Client: The target is GDP-mannose pyrophosphatase from a Chlorobiota bacterium.

Target sequence: MESFPLRRISTVQLARNPYWEYWLDTYSLRDGREQPYYFVHTRGSVMIIPITEDGSLVMVRQFRYLWQRESIEFPGGGIPEGATPEQQAHRELQEEAGYAAGILERIGEYNPMNGVTDERCHVYVARQLHPVAKADDPVEETAPLLVTTEELVARIADGTIWDGMTLAAWALFSAQRER

Starting minibinder: RRRFRYSGHSKKTKLMVLPAMAPSIDAYRERLDQFEKSGGDKDPQRLKRMRENLKFMIDQYEEILEELAR

A model of the two together, with the target as the first chain:
Amino acid sequence: MESFPLRRISTVQLARNPYWEYWLDTYSLRDGREQPYYFVHTRGSVMIIPITEDGSLVMVRQFRYLWQRESIEFPGGGIPEGATPEQQAHRELQEEAGYAAGILERIGEYNPMNGVTDERCHVYVARQLHPVAKADDPVEETAPLLVTTEELVARIADGTIWDGMTLAAWALFSAQRER
Amino acid sequence: RRRFRYSGHSKKTKLMVLPAMAPSIDAYRERLDQFEKSGGDKDPQRLKRMRENLKFMIDQYEEILEELAR
């Protein structure tokens, strides 16, 4: 059904930091009542699924401050001002995992938390991988690792892989492979 | 189906990744050593995480080497 869109009446930025902005819209319901909507705005993000010729996956292991927990994830990150999603995907793959890709293919997108943010995560598959020098940062202590598809599925099933953006990227990729 | 392998990674993939893994482990070990010498015991949670991460890197490297040697 093509629904009648809820009309935005006003929009104001409540706060900002180097990574995202916090906004409040006021919008009208179909019956004329006005409602607030608080949300986080970002410039978007990328997530990269790096695949070797035999189908092995390159992932990264890193500590996540908010959960105080180790996480195994696909490489990815926010898109800075002035960068395209493709440029950022190449950059994040090199910085986090230590690889360059001969082929970088955009396979789709998702919203990681659609009730909270307007974020658009662009998902890429990276092929023809070449190791490159990884810039190590004491604050970002990532450790790249090589994972088979079977191991990935097992680590999702037992909760070792718990990052929602990684799970969503894998779901998108897996669903397209079966078509 | 035979598209997935339960025995790990192909020989070509192992040969592609191994040359970068050892230097990465050495660099991380050196960084851990420097952290320990500079008062790392005052941040025991970070010290523990760095040790676990190094062990993880070494275990993965050794597993790949063993599989390649077969």
């Amino acid at each position: 059904m093509e629904s009648f869109p809820l009309r935005r009446i006003s929009t104001v930025q409540l706060a900002r930091n180097p990574y995202w902005e916090y906004w409040l819209d006021t919008y009208s319901l179909r019956d004329g009542r006005e409602q607030p909507y608080y949300f986080v705005h970002t410039r978007g993000s990328v997530m990269i699924i790096p695949i070797t010729e035999d189908g092995s996956l390159v992932m990264v292991r890193q500590f996540r401050y908010l959960w105080q927990r180790e996480s195994i994830e696909f490489p990815g990150g926010g898109i800075p001002e002035g960068a395209t999603p493709e440029q950022q995907a190449h950059r994040e793959l090199q910085e986090e995992a230590g690889y360059a890709a001969g082929i970088l293919e955009r396979i789709g997108e998702y919203n990681p938390m659609n009730g909270v943010t307007d974020e658009r995560c662009h998902v890429y598959v990276a092929r023809q991988l070449h190791p490159v020098a990884k810039a190590d940062d004491p604050v970002e202590e990532t450790a790249p690792l090589l994972v088979t598809t079977e191991e990935l599925v097992a680590r999702i099933a037992d909760g070792t892989i718990w990052d929602g953006m990684t799970l969503a990227a894998w779901a998108l990729f897996s669903a397209q492979r079966e078509r | 189906r035979r598209r997935f392998r339960y025995s790990g990674h192909s020989k070509k993939t192992k040969l592609m990744v191994l040359p970068a893994m050892a230097p990465s482990i050495d660099a991380y070990r050196e960084r851990l050593d420097q952290f320990e010498k500079s008062g790392g015991d005052k941040d025991p949670q970070r010290l523990k995480r760095m040790r676990e991460n190094l062990k993880f890197m070494i275990d993965q490297y050794e597993e790949i080497l063993e599989e390649l040697a077969r």

Consultant: All structures and effects on binding discussed here are computed predictions, not measurements.

Client: What does R31Y+N53F do, with one replacement in each binder helix?

Consultant: The starting binder has no reliable placement on the target, so Arg31 and Asn53 have no assignable partners. The variant scores below it and is also unplaced. The start remains the parent sequence, the best design so far, on which each variant is built.

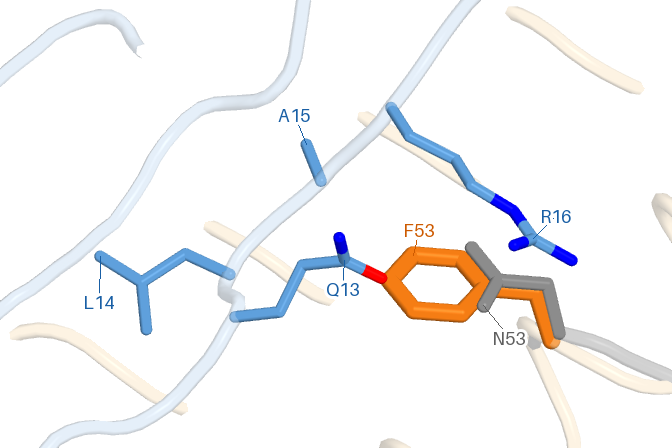
N53F near target Gln13 to Arg16, with the old binder overlaid on the new pose, the old side chain gray, the new orange and target residues blue. Only one of the repeated predictions is pictured each time, with dashes for its possible hydrogen bonds; a bond that most other predictions lack is treated as absent in the text.

Client: And T13P+E63D?

Consultant: Binder Thr13 and Glu63 are helical, with unknown contacts. This pair underperforms in silico. Proline can disrupt a helix, though no dependable complex supports that explanation.

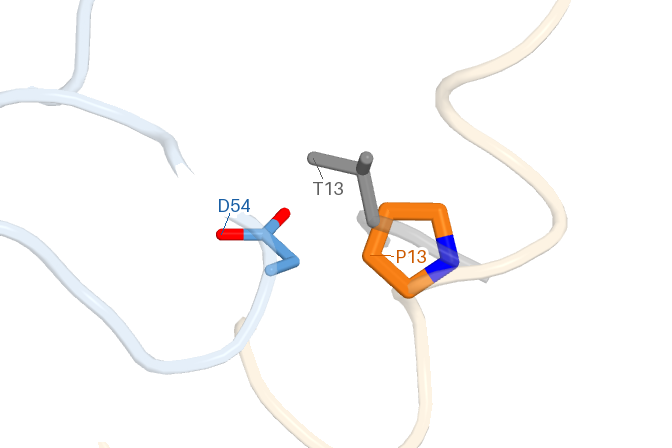
T13P near target Asp54, with the old binder overlaid on the new pose.

Client: What about A20M+M50S?

Consultant: Binder Ala20 and Met50 sit on different helices, without established partners. By the model, the variant is less likely to bind, and its position stays uncertain.

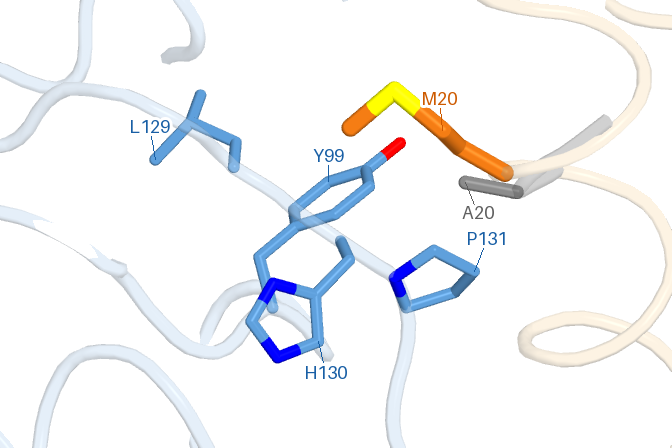
A20M in overlay, near target Tyr99, Leu129 and Pro131.

Client: R31A+Q60E makes the binder's helices more negative. How does it fare?

Consultant: Neither Arg31 nor Gln60 has a known contact. The result falls below the parent sequence, with no trustworthy interface to explain why.

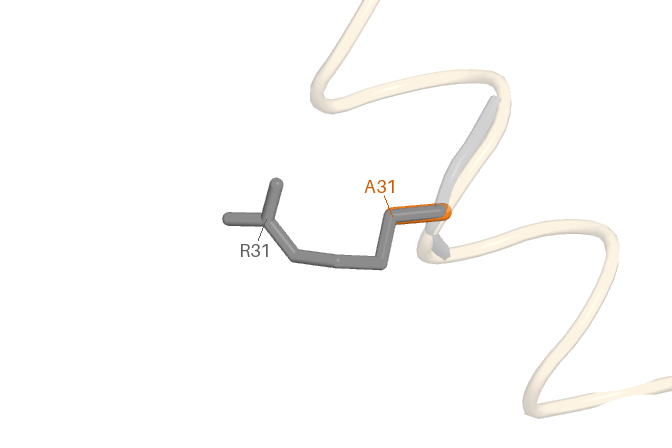
R31A in overlay, with no target residue near enough to draw.

Client: And R46V+Q60R, in the binder's second helix?

Consultant: Partners for Arg46 and Gln60 are undefined. Moving the positive charge along this helix underperforms in silico and leaves the placement unresolved.

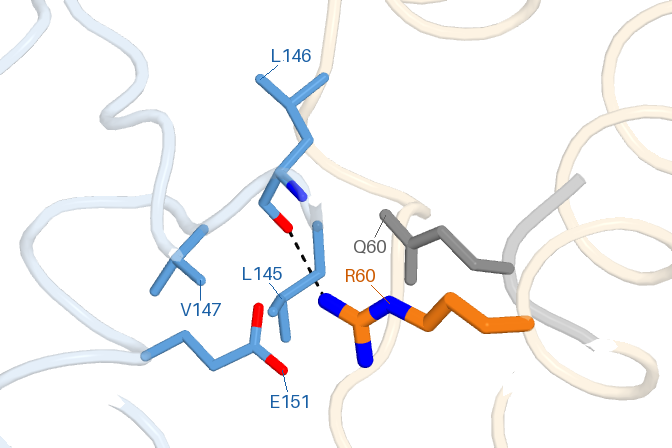
Q60R near target Leu145 to Val147 and Glu151.

Client: How about A20G+R49E?

Consultant: Binder Ala20 and Arg49 are helical, their contacts unknown. The variant scores below the parent sequence and remains unplaced. Glycine may loosen the helix, but its effect cannot be separated from the charge reversal.

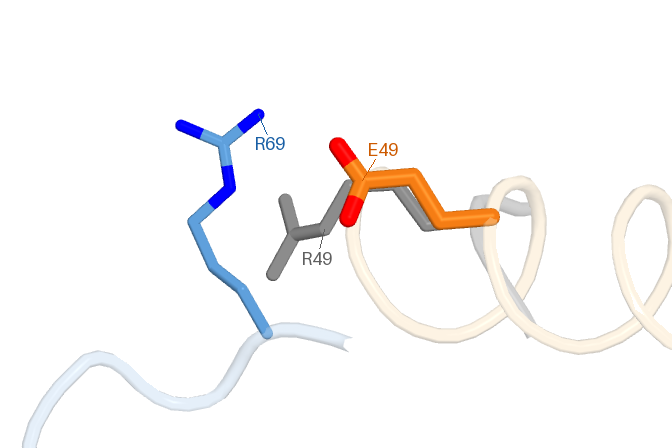
R49E in overlay, near target Arg69.

Client: What happens with R5P+I64R?

Consultant: Binder Arg5 lies in the opening loop and Ile64 in the second helix, neither with a clear partner. The model rates binding less likely, and offers no reliable contacts to interpret.

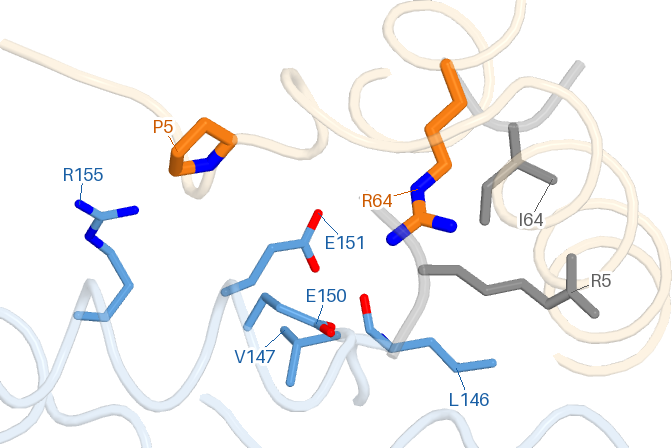
I64R and R5P with target Leu146, Val147, Glu151 and Arg155.

Client: And T13V+R31Y, in the binder's first helix?

Consultant: What Thr13 and Arg31 touch is unknown. These less polar replacements underperform in silico, and the complex is too uncertain to suggest a cause.

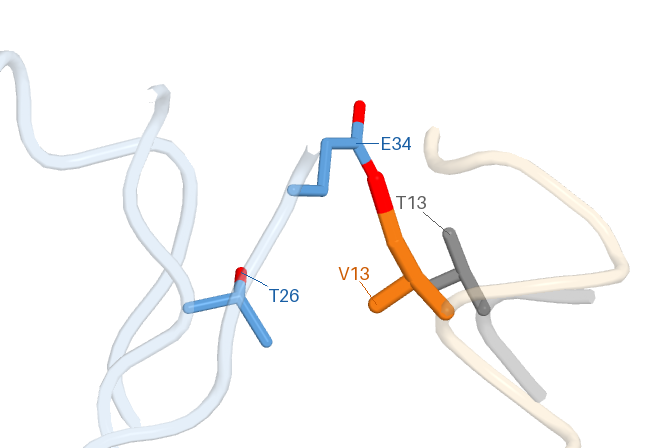
T13V in overlay, near target Thr26 and Glu34.

Client: What does R5I+N53D give?

Consultant: Binder Arg5 in the loop and Asn53 in the second helix have no assignable contacts. The pair scores below the parent sequence, again without a settled placement.

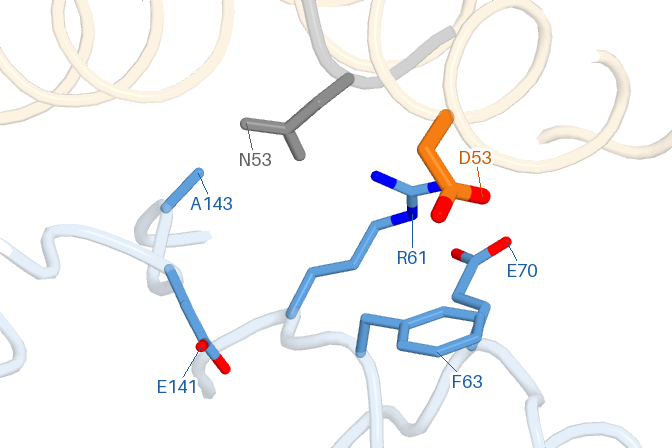
N53D near target Arg61, Phe63 and Glu70.

Client: What about V17A+S24R?

Consultant: Binder Val17 and Ser24 lie in the first helix, without known partners. This variant scores far above the parent sequence and takes over that role.

The binder now has a defined placement. Its Ala17 rests against target Leu146. Its Arg24 hydrogen-bonds to the backbones of target Glu95, Glu96 and Thr142 and to the Thr142 side chain, and lies against Pro144. Arginine's reach and multiple donors plausibly anchor the helix, while a small alanine may let it approach closely. Neither replacement is tested alone, so the credit stays with the pair.

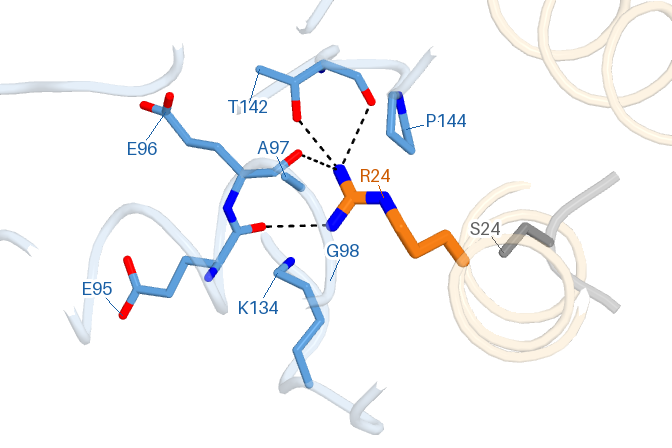
S24R with target Glu95, Glu96, Thr142 and Pro144.

Client: From that parent sequence, how does F4V+R31V do?

Consultant: Binder Phe4, in the loop, nestles against target Ile72, Leu145, Val147, Glu151 and Arg155, while binder Arg31 grazes Asp137 and Pro138. The variant is less likely to bind, by the model. Val31 meets target Pro138, but Val4 only brushes Glu151, and binder His9 loses its hydrogen bond to the target's Leu146 backbone. Valine is probably too small for the largely hydrophobic patch that the ring covers.

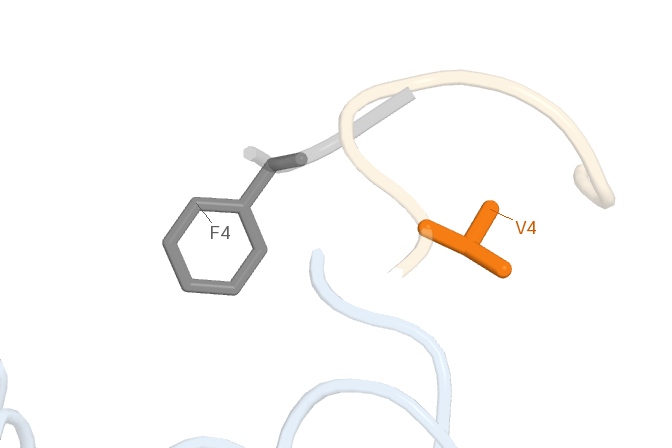
F4V in overlay, with no target residue near enough to draw.

Client: And Y6I+A17Y?

Consultant: Binder Tyr6, in the loop, and Ala17 both touch target Leu146, and Tyr6 hydrogen-bonds to its backbone. The pair underperforms heavily in silico. Tyr17 bonds to the target's Pro144 backbone and contacts Leu145 and Leu146, but Ile6 has no lasting contact and binder His9 loses its backbone bond. The bulk at 17 may displace the loop, so new contacts can come at the expense of existing ones.

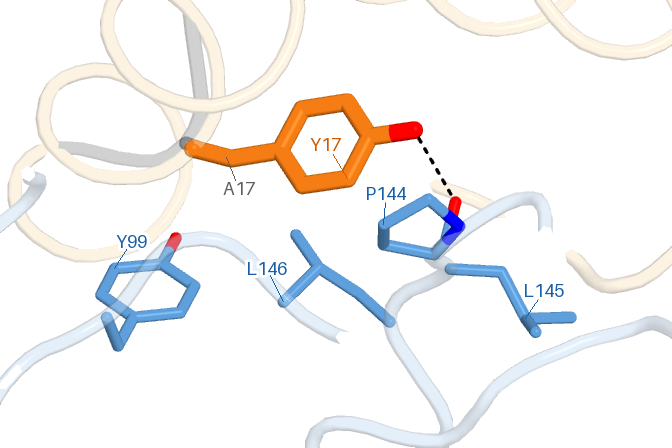
A17Y with target Tyr99 and Pro144 to Leu146.

Client: What comes of S10N+A20W?

Consultant: Binder Ser10, in the loop, hydrogen-bonds to target Asp54 through both backbone and side chain, and binder Ala20 sits against Tyr99 and Pro131. Binding becomes far less likely, by the model, and the defined placement is lost. Tryptophan may be too large for that site, or asparagine may upset the bonds to Asp54.

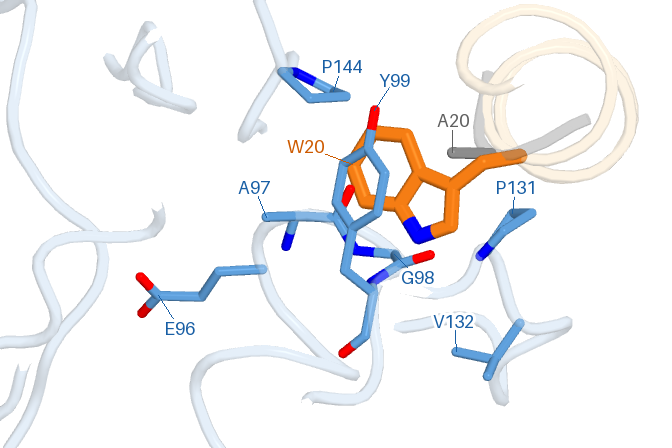
A20W laid onto the earlier pose, near target Gly98, Tyr99, Pro131 and Pro144.

Client: How about Y6Q+A20V?

Consultant: Again, binder Tyr6 meets target Leu146, and binder Ala20 meets Tyr99 and Pro131. This variant outperforms the parent sequence in silico and is carried forward. Gln6 gives up the ring's packing but keeps the bond to the Leu146 backbone. Val20 retains alanine's partners and adds target Gly98 and Pro144. A modest increase in size seems to fill this site, though either replacement could contribute.

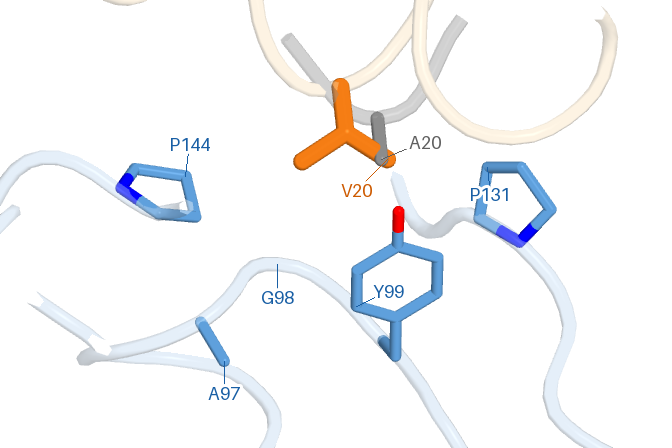
A20V with target Gly98, Tyr99, Pro131 and Pro144.

Client: And R1M+R2E, at the binder's N-terminus?

Consultant: Arg1 has no persistent contact, and Arg2 sits near the like charge of target Arg155. The variant scores above the parent sequence and replaces it. Met1 stays free, Glu2 touches target Thr160, and the backbone of binder Arg5 gains a hydrogen bond to target Glu151. Relief of charge repulsion is a likely reason, as Glu2 shows no salt bridge.

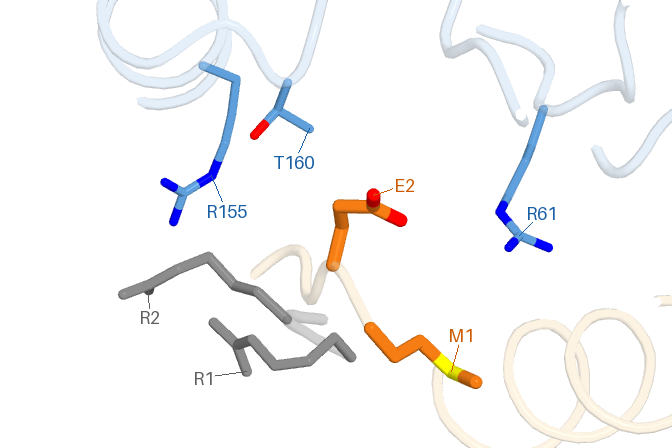
R2E and R1M with target Arg61, Arg155 and Thr160.

Client: What does R3Y+F4M do?

Consultant: Binder Arg3 skims target Glu151 and Arg155, while Phe4 covers the patch around target Ile72. The result scores far below the parent sequence. Tyr3 hardly reaches Glu151, and Met4 keeps only Leu145 and Val147. The binder shifts, losing its Arg5 bond and a salt bridge between its Arg31 and target Glu141. As with valine, the loss suggests that position 4 benefits from a broad ring, although neither variant isolates it.

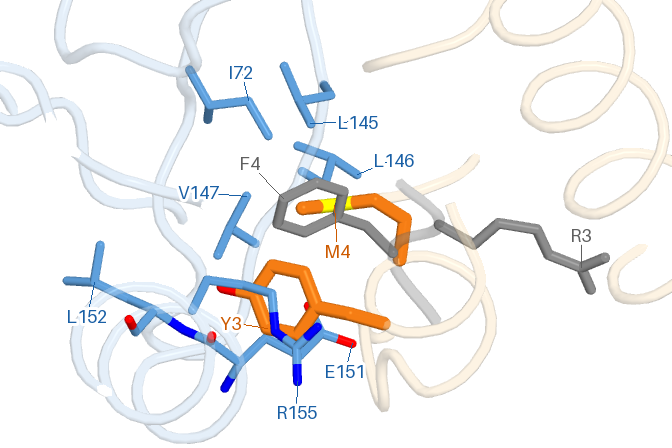
F4M and R3Y with target Ile72, Leu145, Val147, Glu151 and Arg155.

Client: And D41H+E52D?

Consultant: Binder Asp41, between the helices, and Glu52, in the second, make no sustained target contact. The variant scores about level, so the parent sequence stays. The new side chains are also off the interface, which probably explains the tie, although binder Arg3 gains a backbone hydrogen bond to target Arg155.

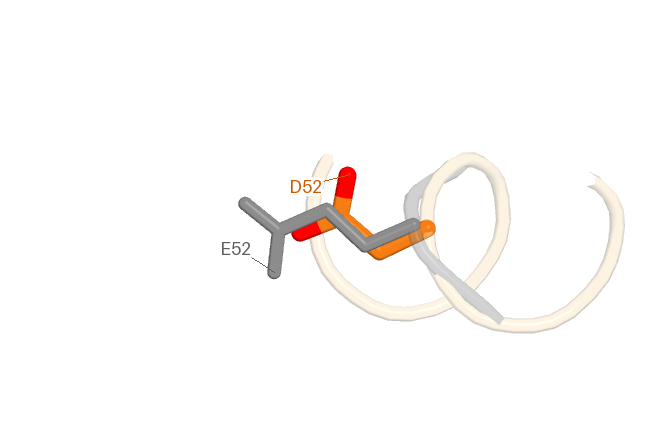
E52D, with no target residue near enough to draw.

Client: What about T13A+Y28K, in the first helix?

Consultant: Binder Thr13 hydrogen-bonds to target Thr52 and Asp54 and touches Leu146, while binder Tyr28 leans on Glu141. By the model, binding is about equally likely, and the parent sequence is kept. Ala13 retains only contact with Thr52, and binder Gln6 loses its bond to Leu146. Lys28, however, forms a salt bridge with target Asp136, bonds to the Thr142 backbone and touches Ala143. The gains and losses may cancel.

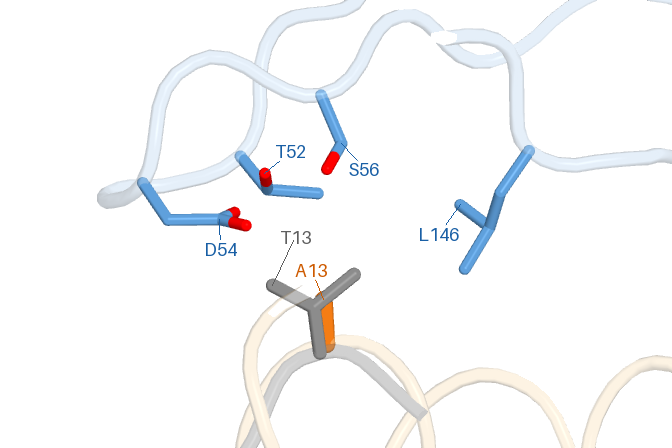
T13A with target Thr52, Asp54, Ser56 and Leu146.

Client: Which design is best overall?

Consultant: The one carrying V17A+S24R, Y6Q+A20V and R1M+R2E. It scores far above the start and has a confidently predicted interface.

Final sequence: MERFRQSGHSKKTKLMALPVMAPRIDAYRERLDQFEKSGGDKDPQRLKRMRENLKFMIDQYEEILEELAR

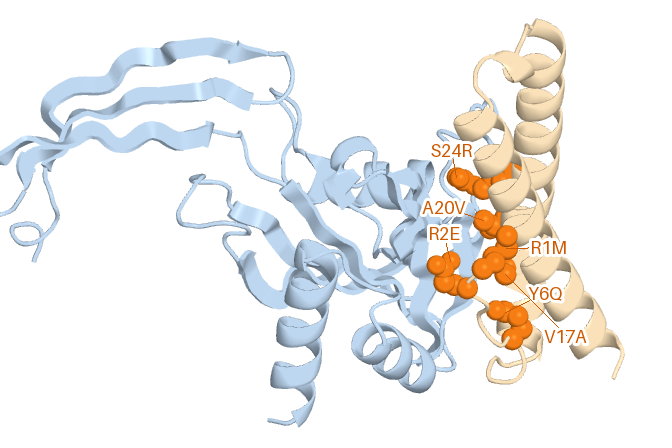
The final complex, with the target pale blue, the binder pale orange and side chains that differ from the start as orange spheres.

Client: What does this target want from a binder?

Consultant: On the binder's first helix, the predictions favor arginine at 24, bonding to target Glu95, Glu96 and Thr142, with compact hydrophobic residues nearby: alanine at 17 against Leu146 and valine at 20 against Tyr99 and Pro131.

In the binder's loop, they favor phenylalanine at 4 for the target's Ile72, Leu145 and Val147 patch, hydrogen-bonding side chains at 6 and 9 for the Leu146 backbone, and serine at 10 for Asp54. Binder Lys12 and Arg31 add salt bridges to target Glu53 and Glu141, and binder Phe56 on the second helix covers Arg61 and Leu145, though their individual worth is untested.

Since the replacements all come in pairs, each preference is an inference. On that basis, the predictions argue against large aromatics at binder positions 17 and 20, removing the ring at 4, and a positive charge at 2 beside target Arg155.